# Fitting a nanobody to a PD(D/E)XK endonuclease domain

This site poses a mixed chemical problem: aromatic and aliphatic side chains lie among arginines and glutamates, so a binder must cover greasy surface without stranding charges. The target is a PD(D/E)XK endonuclease domain-containing protein from Alphaproteobacteria, possibly one domain of it. Every structure and binding outcome here is computed, with no experiment behind it.

Target sequence: MNRNAVISLGLARGFNAFLPVYDDGIDFILHSEAEGLLRKVQLKSRWTIDHKYTGRDIWIAFPIQAEWYLMPHDTMLELARRFGITDTGSWRDRGIYSKPRPSKELIAACAPWQFGPGRCCRGRDGTVRN

Starting nanobody: QVQLQESGGGLVQPGGSLRLSCAASGLTLSDYSVGWFRQAPGKEREFVAMIGKGTSFTDYADSVKGRFTISRDNGKNTVYLQMDSLKPEDTAVYYCAAAKHAGFFGFRASVYDSWGQGTQVTVSS

Modelled complex:
């Protein structure tokens, strides 16, 4: 479902997709042979940081409204620190934080990592952001 | 006018180091993602490294990973490319480029709006 949507976006953008035989925090890998780049991807239903991804060069695929984002986990953690999210007890105690409705400021900070529209977002298909 | 100016190129022996600078006028580089690209004679321009706007995100082509380091000094409105362990294969004209929204696709030249004129790097005995 959502995995196939993100993989389809990757294929359309010149990436190949590989599924690991054993899941160790990676749902799939995107690889660009032309640029020699690998993206280890973990799929989430919303903006999510988790201590277990820190320092592993893992990218998080997540939707906001009608758009998919593909963003380095450690960059998301850097933003979380800036927005005070890492000062919460839930992060300190459990090492997981998930934000179903990111603030306008957080969404703006994620804009460079927009990856494309999701399949579930029919009302935004073909809308150009000029 | 917006201008990017590369400097720091030159001739160096294999195994040597160079530090390239990309200085900007007419724009504030901290508001931009900045990439380095290179083009050797008879070859297509290729991605080297990029640094994202507003974060510490960096990305590198596999061929330079571990040898090159991109960094930013916002106080000097300048981006640097530290090139260590240079090889003859690194010989090229190096270009810096700036883009307003180059995050995930920052390895593709087509997302960059402003380009410098290039600086020559030659690695030879």
């Amino acid at each position: 479902m959502n995995r196939n949507a993100v993989i389809s976006l990757g294929l359309a953008r010149g990436f190949n997709a590989f599924l690991p035989v054993y899941d160790d925090g990676i749902d799939f890998i995107l690889h660009s042979e032309a640029e020699g780049l690998l993206r280890k991807v973990q799929l989430k239903s919303r903006w999510t940081i988790d201590h277990k991804y820190t320092g592993r060069d893992i990218w998080i695929a997540f939707p906001i409204q009608a758009e998919w984002y593909l963003m380095p986990h450690d960059t998301m953690l850097e933003l979380a620190r800036r927005f005070g999210i890492t000062d919460t007890g839930s992060w300190r105690d459990r090492g997981i934080y998930s934000k179903p409705r990111p603030s306008k400021e957080l969404i703006a900070a994620c804009a460079p990592w927009q990856f494309g529209p999701g399949r579930c977002c029919r009302g935004r298909d073909g809308t150009v952001r000029n | 006018q917006v201008q990017l100016q590369e400097s720091g190129g030159g001739l160096v022996q294999p195994g040597g180091s160079l530090r390239l600078s990309c200085a900007a006028s007419g724009l504030t580089l901290s508001d931009y993602s900045v990439g380095w690209f290179r083009q050797a004679p008879g070859k297509e321009r290729e991605f080297v490294a990029m640094i994202g706007k507003g974060t510490s995100f960096t990305d590198y082509a596999d061929s330079v990973k571990g040898r090159f380091t991109i960094s930013r000094d916002n106080g000097k409105n300048t981006v640097y490319l530290q090139m260590d362990s240079l090889k003859p294969e690194d010989t090229a004209v190096y270009y810096c480029a700036a883009a307003k929204h180059a995050g995930f696709f920052g390895f593709r030249a087509s997302v960059y709006d402003s380009w410098g004129q290039g600086t020559q790097v030659t690695v030879s005995s």

Numbering is sequential along each chain, not by an antibody scheme. Substitutions are always in the nanobody, and each candidate is built on and compared with the running best, initially the starting design.

## Candidate 1

Problem: T55 in CDR2 rests on target T75, and H101 in CDR3 grazes target P112. Would you keep the T55V, H101D variant or drop it?

Solution: Keep it; predicted binding improves, making this the running best. V55 packs against target T75, E78, L79 and W113, and the D101 backbone hydrogen-bonds to target R119. Trading a hydroxyl for a methyl plausibly suits this partly greasy patch, though either substitution could be responsible.

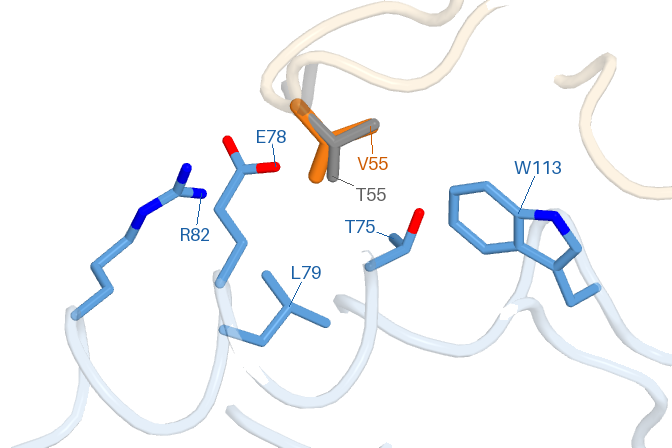
T55V beside target T75, E78, L79, R82 and W113, with the old side chain gray, the new one orange and target residues blue. The close-ups each come from a single predicted structure, whose polar contacts are dashed; only those that persist from model to model count as bonds in the text.

## Candidate 2

Problem: F57 in CDR2 lies against target W59, P72 and W113, while G103 in CDR3 shares a backbone hydrogen bond with target P112. Would F57W with G103W help or hurt the interaction?

Solution: Hurt, badly, in the prediction. No reliable bound arrangement emerges, perhaps because one or both tryptophans are too bulky.

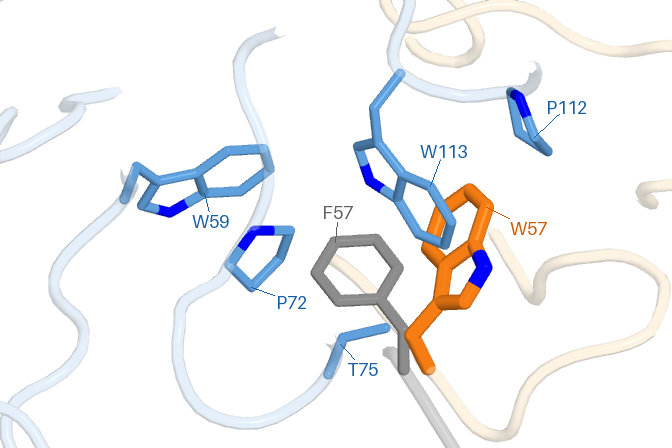
F57W with target W59, P72, T75, P112 and W113.

## Candidate 3

Problem: D59 in CDR2 forms a salt bridge with target R39, and S110 in CDR3 brushes target R122, G123 and G126. Determine whether the D59E, S110I variant retains, exceeds or falls short of the running best's binding.

Solution: It is predicted to fall far short. E59 finds no lasting partner, I110 only skims target R122 and V128, and the nanobody shifts, losing framework contacts with target G36 and L37. Glutamate's extra length may misplace the charge.

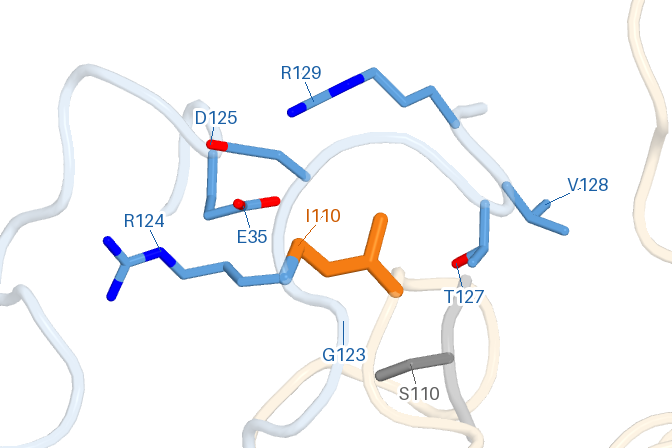
S110I near target E35, G123, R124, D125, T127, V128 and R129.

## Candidate 4

Problem: G103 bonds to the backbone of target P112, and S110 hardly reaches the target. Will the target be bound less tightly after G103S and S110M?

Solution: Yes, less tightly, as modelled. S103 meets target P112 and W113 but loses the backbone bond. M110 leans on target R122, while nanobody F105 leaves target F115 and R119. The new packing apparently fails to repay those losses.

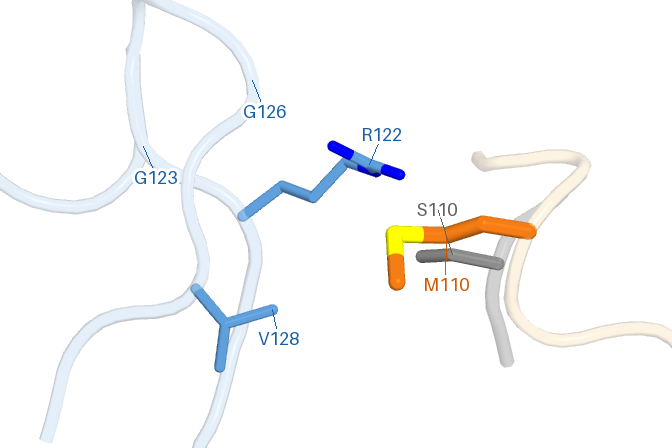
S110M with target R122, G123, G126 and V128.

## Candidate 5

Problem: F107 in CDR3 sits against target F15, E35 and L37. Does the nanobody bind better with F107R?

Solution: Yes, predicted binding is better, and F107R joins the running best. R107 still packs on target L37 and hydrogen-bonds to the backbone of target E35 and G36. Arginine's aliphatic stem and polar tip seem to suit this mixed surface, despite the like charge of target R39 nearby and a few contacts lost elsewhere.

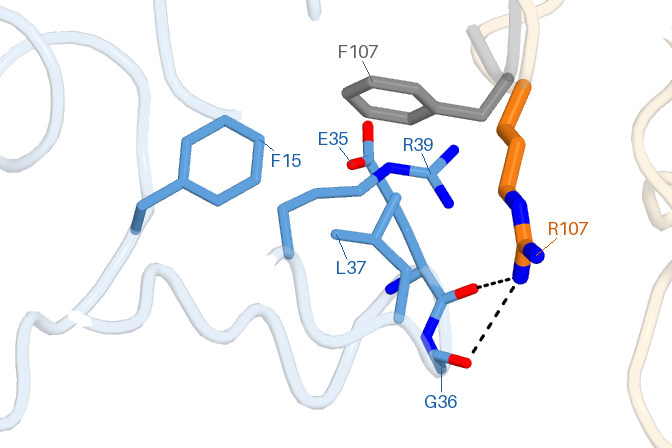
F107R among target F15, E35, G36, L37 and R39.

## Candidate 6

Problem: In CDR3, R108 salt-bridges target E35 and bonds to the backbone of target R13 and G123, while V111 contacts target R122. Would you keep or drop the R108Y, V111Q variant?

Solution: Drop it; predicted binding suffers greatly, with no convincing complex. Tyrosine cannot replace the salt bridge, a likely cause, though V111Q may contribute.

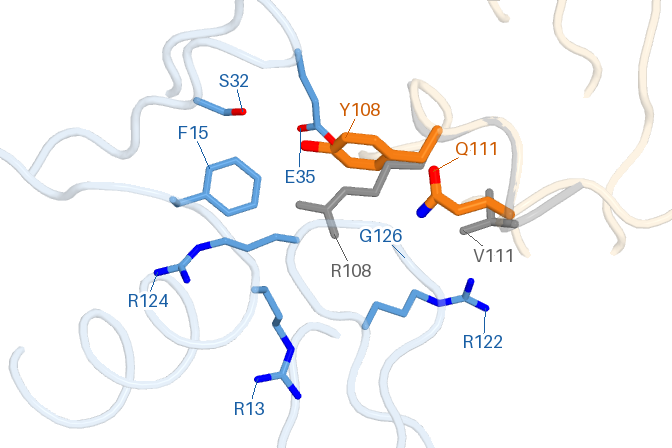
R108Y and V111Q laid onto the earlier pose, with target R13, F15, E35 and R122.

## Candidate 7

Problem: G103 holds the backbone of target P112, and its neighbor F104 nestles among target F15, W59, L70 and F115. Would G103Q with F104I help or hurt?

Solution: The pair is expected to hurt severely. Q103 trades the backbone bond for packing on target P112 and W113. I104 keeps target L70 and F115 and reaches R39 and W113, but leaves F15 and W59. The nanobody moves and loses its CDR2 hydrogen bonds to target E78 and R82, suggesting that a poor CDR3 fit unsettles the neighboring loop.

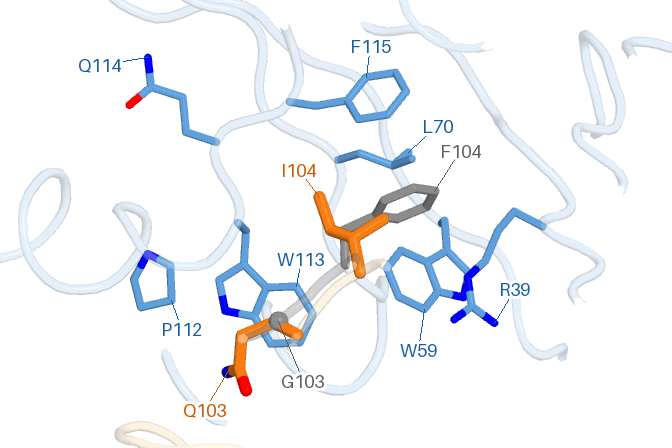
F104I and G103Q with target R39, W59, L70, P112, W113 and F115.

## Candidate 8

Problem: F104 occupies the target's hydrophobic pocket, and V111 touches target R122. Does the F104L, V111E variant retain, exceed or fall short of the running best's binding?

Solution: It roughly retains the predicted binding, and neither substitution is carried forward. L104 packs on target W59, L70, W113 and F115 and shares a backbone bond with P112. E111 salt-bridges target R119. Leucine seems an adequate pocket filler, although the new bridge could mask a loss.

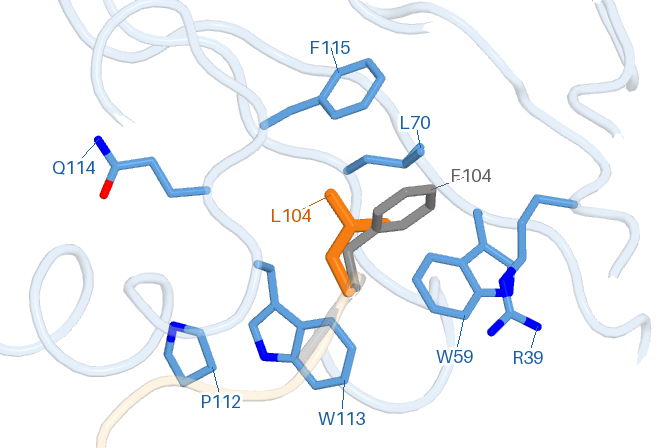
F104L with target R39, W59, L70, P112, W113 and F115.

## Candidate 9

Problem: Beside the pocket residue F104, F105 lies on target R13 and F115. Will the target be bound less tightly after F104Y and F105I?

Solution: Yes, far less tightly, by prediction. Y104 leaves target W59 and reaches R13 and Q114, I105 moves to target F15, E35 and L37, and nanobody D59 loses its salt bridge. A hydroxyl in a greasy pocket, the missing ring at 105, or both may rearrange the loop.

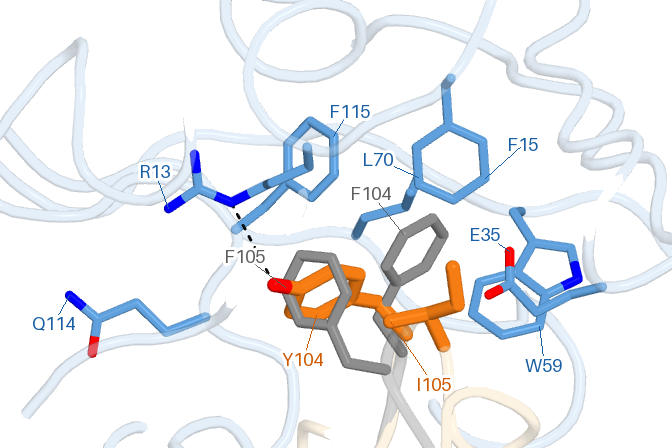
F104Y and F105I with target R13, F15, E35, W59, L70, Q114 and F115.

## Candidate 10

Problem: The F104 ring contacts target F15, W59, L70 and F115. Does the nanobody bind better with F104G?

Solution: No, computed binding is much worse, and the nanobody cannot be placed with confidence. Glycine presumably leaves the pocket empty and the loop floppier, marking this side chain as an anchor.

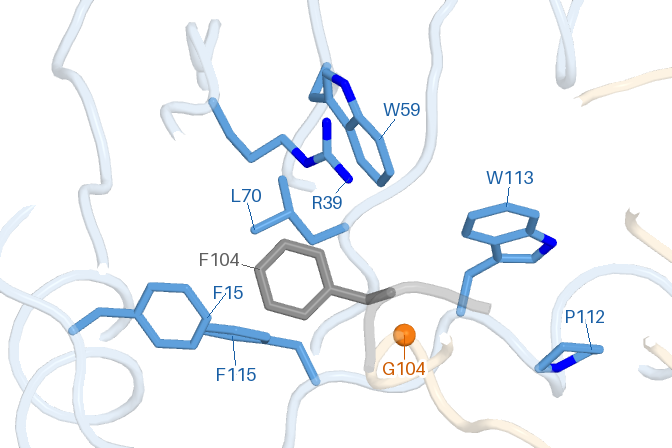
F104G laid onto the earlier pose, with target F15, W59, L70 and F115.

## Candidate 11

Problem: S56 in CDR2 hydrogen-bonds to target E78 through both backbone and hydroxyl. Would you keep the S56M variant or drop it?

Solution: Drop it; modelled binding suffers. M56 keeps the backbone bond and lies against target E78, but nonpolar contact is probably a poor replacement for a hydroxyl's bond to a carboxylate.

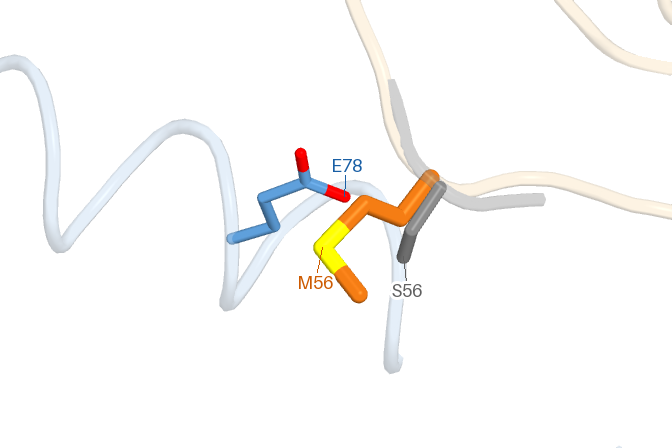
S56M beside target E78.

## Candidate 12

Problem: R107 bonds to the backbone of target E35 and G36, and V111 rests on target R122. Would R107K with V111D help or hurt?

Solution: Hurt, heavily, according to the prediction, which yields no dependable pose. Lysine keeps the charge but may not reproduce arginine's spread of hydrogen bonds. The short, charged D111 could equally be responsible.

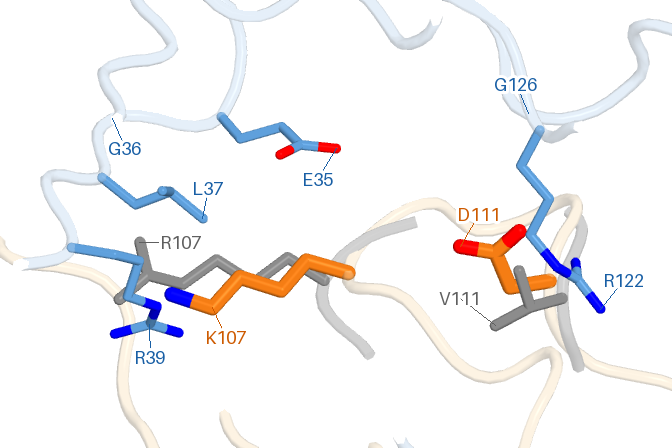
R107K and V111D laid onto the earlier pose, with target E35, G36, L37, R39 and R122.

## Candidate 13

Problem: D59 pairs with target R39, and R108 with target E35. Determine whether the D59E, R108Y variant retains, exceeds or falls short of the running best's binding.

Solution: Its predicted binding falls far short, with no credible docking. Disturbing both salt bridges is the likely reason. Each substitution also appeared in an earlier losing pair, but neither is tested alone.

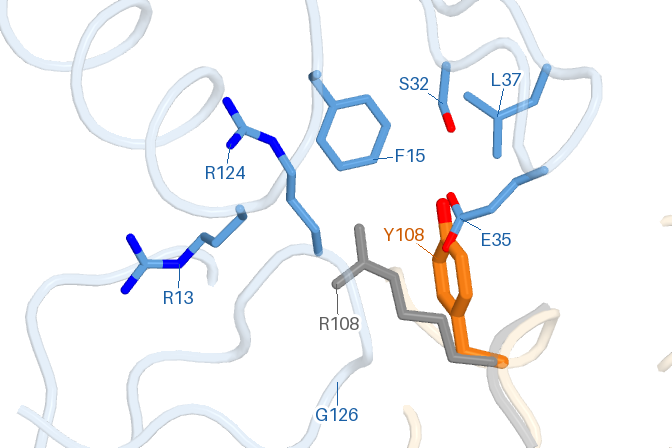
R108Y laid onto the earlier pose, with target R13, F15, S32, E35 and L37.

## Candidate 14

Problem: The backbone of G54 in CDR2 hydrogen-bonds to target R82. Will the target be bound less tightly after G54A?

Solution: Yes, weaker binding is predicted. The bond survives and nanobody K53 and F104 even gain contacts, so the contacts do not explain the decline. The loop may prefer a backbone shape that glycine adopts more easily.

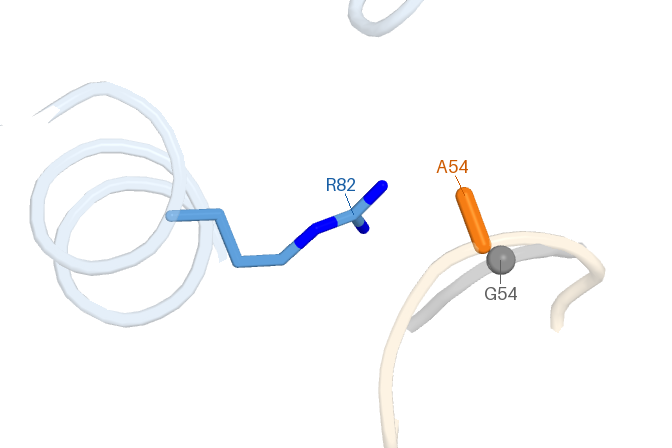
G54A beside target R82.

## Candidate 15

Problem: G103 lies backbone to backbone with target P112. Does the nanobody bind better with G103R?

Solution: No, it is expected to bind far worse, and no trustworthy complex forms. Every candidate with a side chain here has lost ground, and this lone substitution supports the inference that the close backbone approach needs glycine.

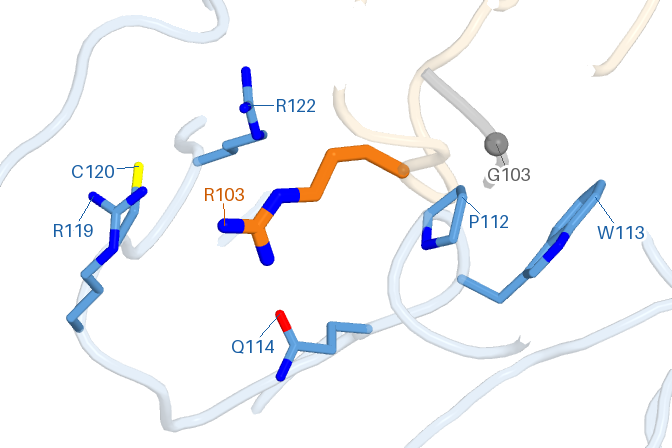
G103R laid onto the earlier pose, with target P112, W113, Q114 and R119.

## Candidate 16

Problem: Neither D31 in CDR1 nor G52 in CDR2 makes sustained contact with the target. Would you keep or drop the D31N, G52E variant?

Solution: Keep it; predicted binding improves, and this becomes the running best. E52 packs on target P112 and W113, nanobody K53 and D101 also settle against P112, and N31 stays clear. Glutamate's methylenes may fill unused space, though a contribution from D31N cannot be excluded.

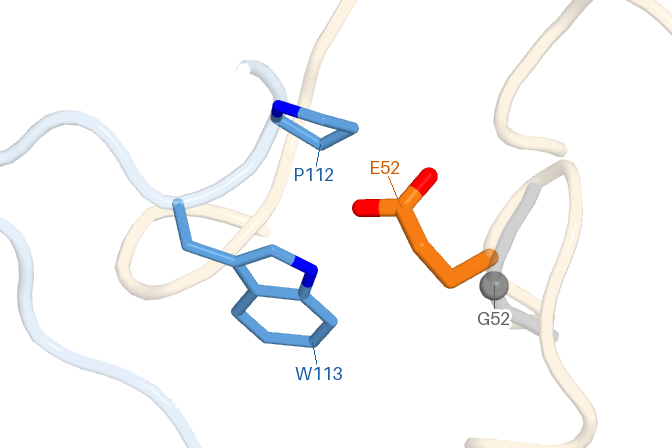
G52E against target P112 and W113.

## The overall best

Candidate 16 carries D31N, G52E, T55V, H101D and F107R. Its modelled interface is confident, and it is predicted to bind far better than the starting design.

Final nanobody: QVQLQESGGGLVQPGGSLRLSCAASGLTLSNYSVGWFRQAPGKEREFVAMIEKGVSFTDYADSVKGRFTISRDNGKNTVYLQMDSLKPEDTAVYYCAAAKDAGFFGRRASVYDSWGQGTQVTVSS

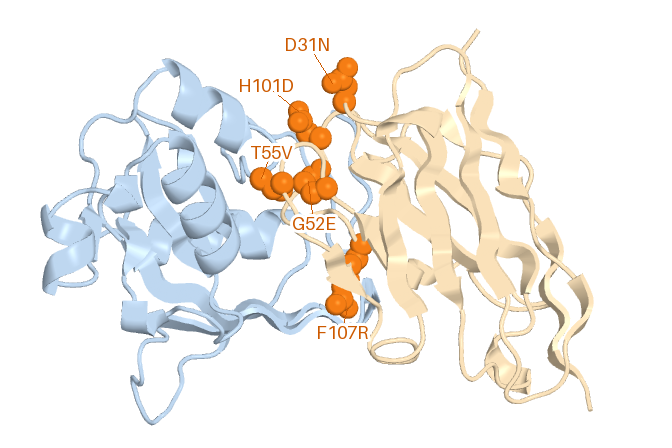
The final complex, with the target pale blue, the nanobody pale orange and side chains that differ from the start as orange spheres.

## What this target wants

The predictions favor a hydrophobic center: phenylalanine, or possibly leucine, at nanobody position 104 in the pocket around target W59, L70 and F115. It is flanked by F57 on target W59, P72 and W113, and F105 on target R13 and F115. V55 and E52 extend the packing, though each arrived with another substitution.

Around that center, the predictions favor closely matched polar partners: D59 for target R39, R108 for target E35, S56 for target E78, and R107 for the backbone of target E35 and G36. They favor glycine at 54 and 103. They disfavor emptying the pocket, adding bulk at those glycines, replacing the hydroxyl at 56 with a greasy chain, and assuming that a residue of the same charge will serve equally well.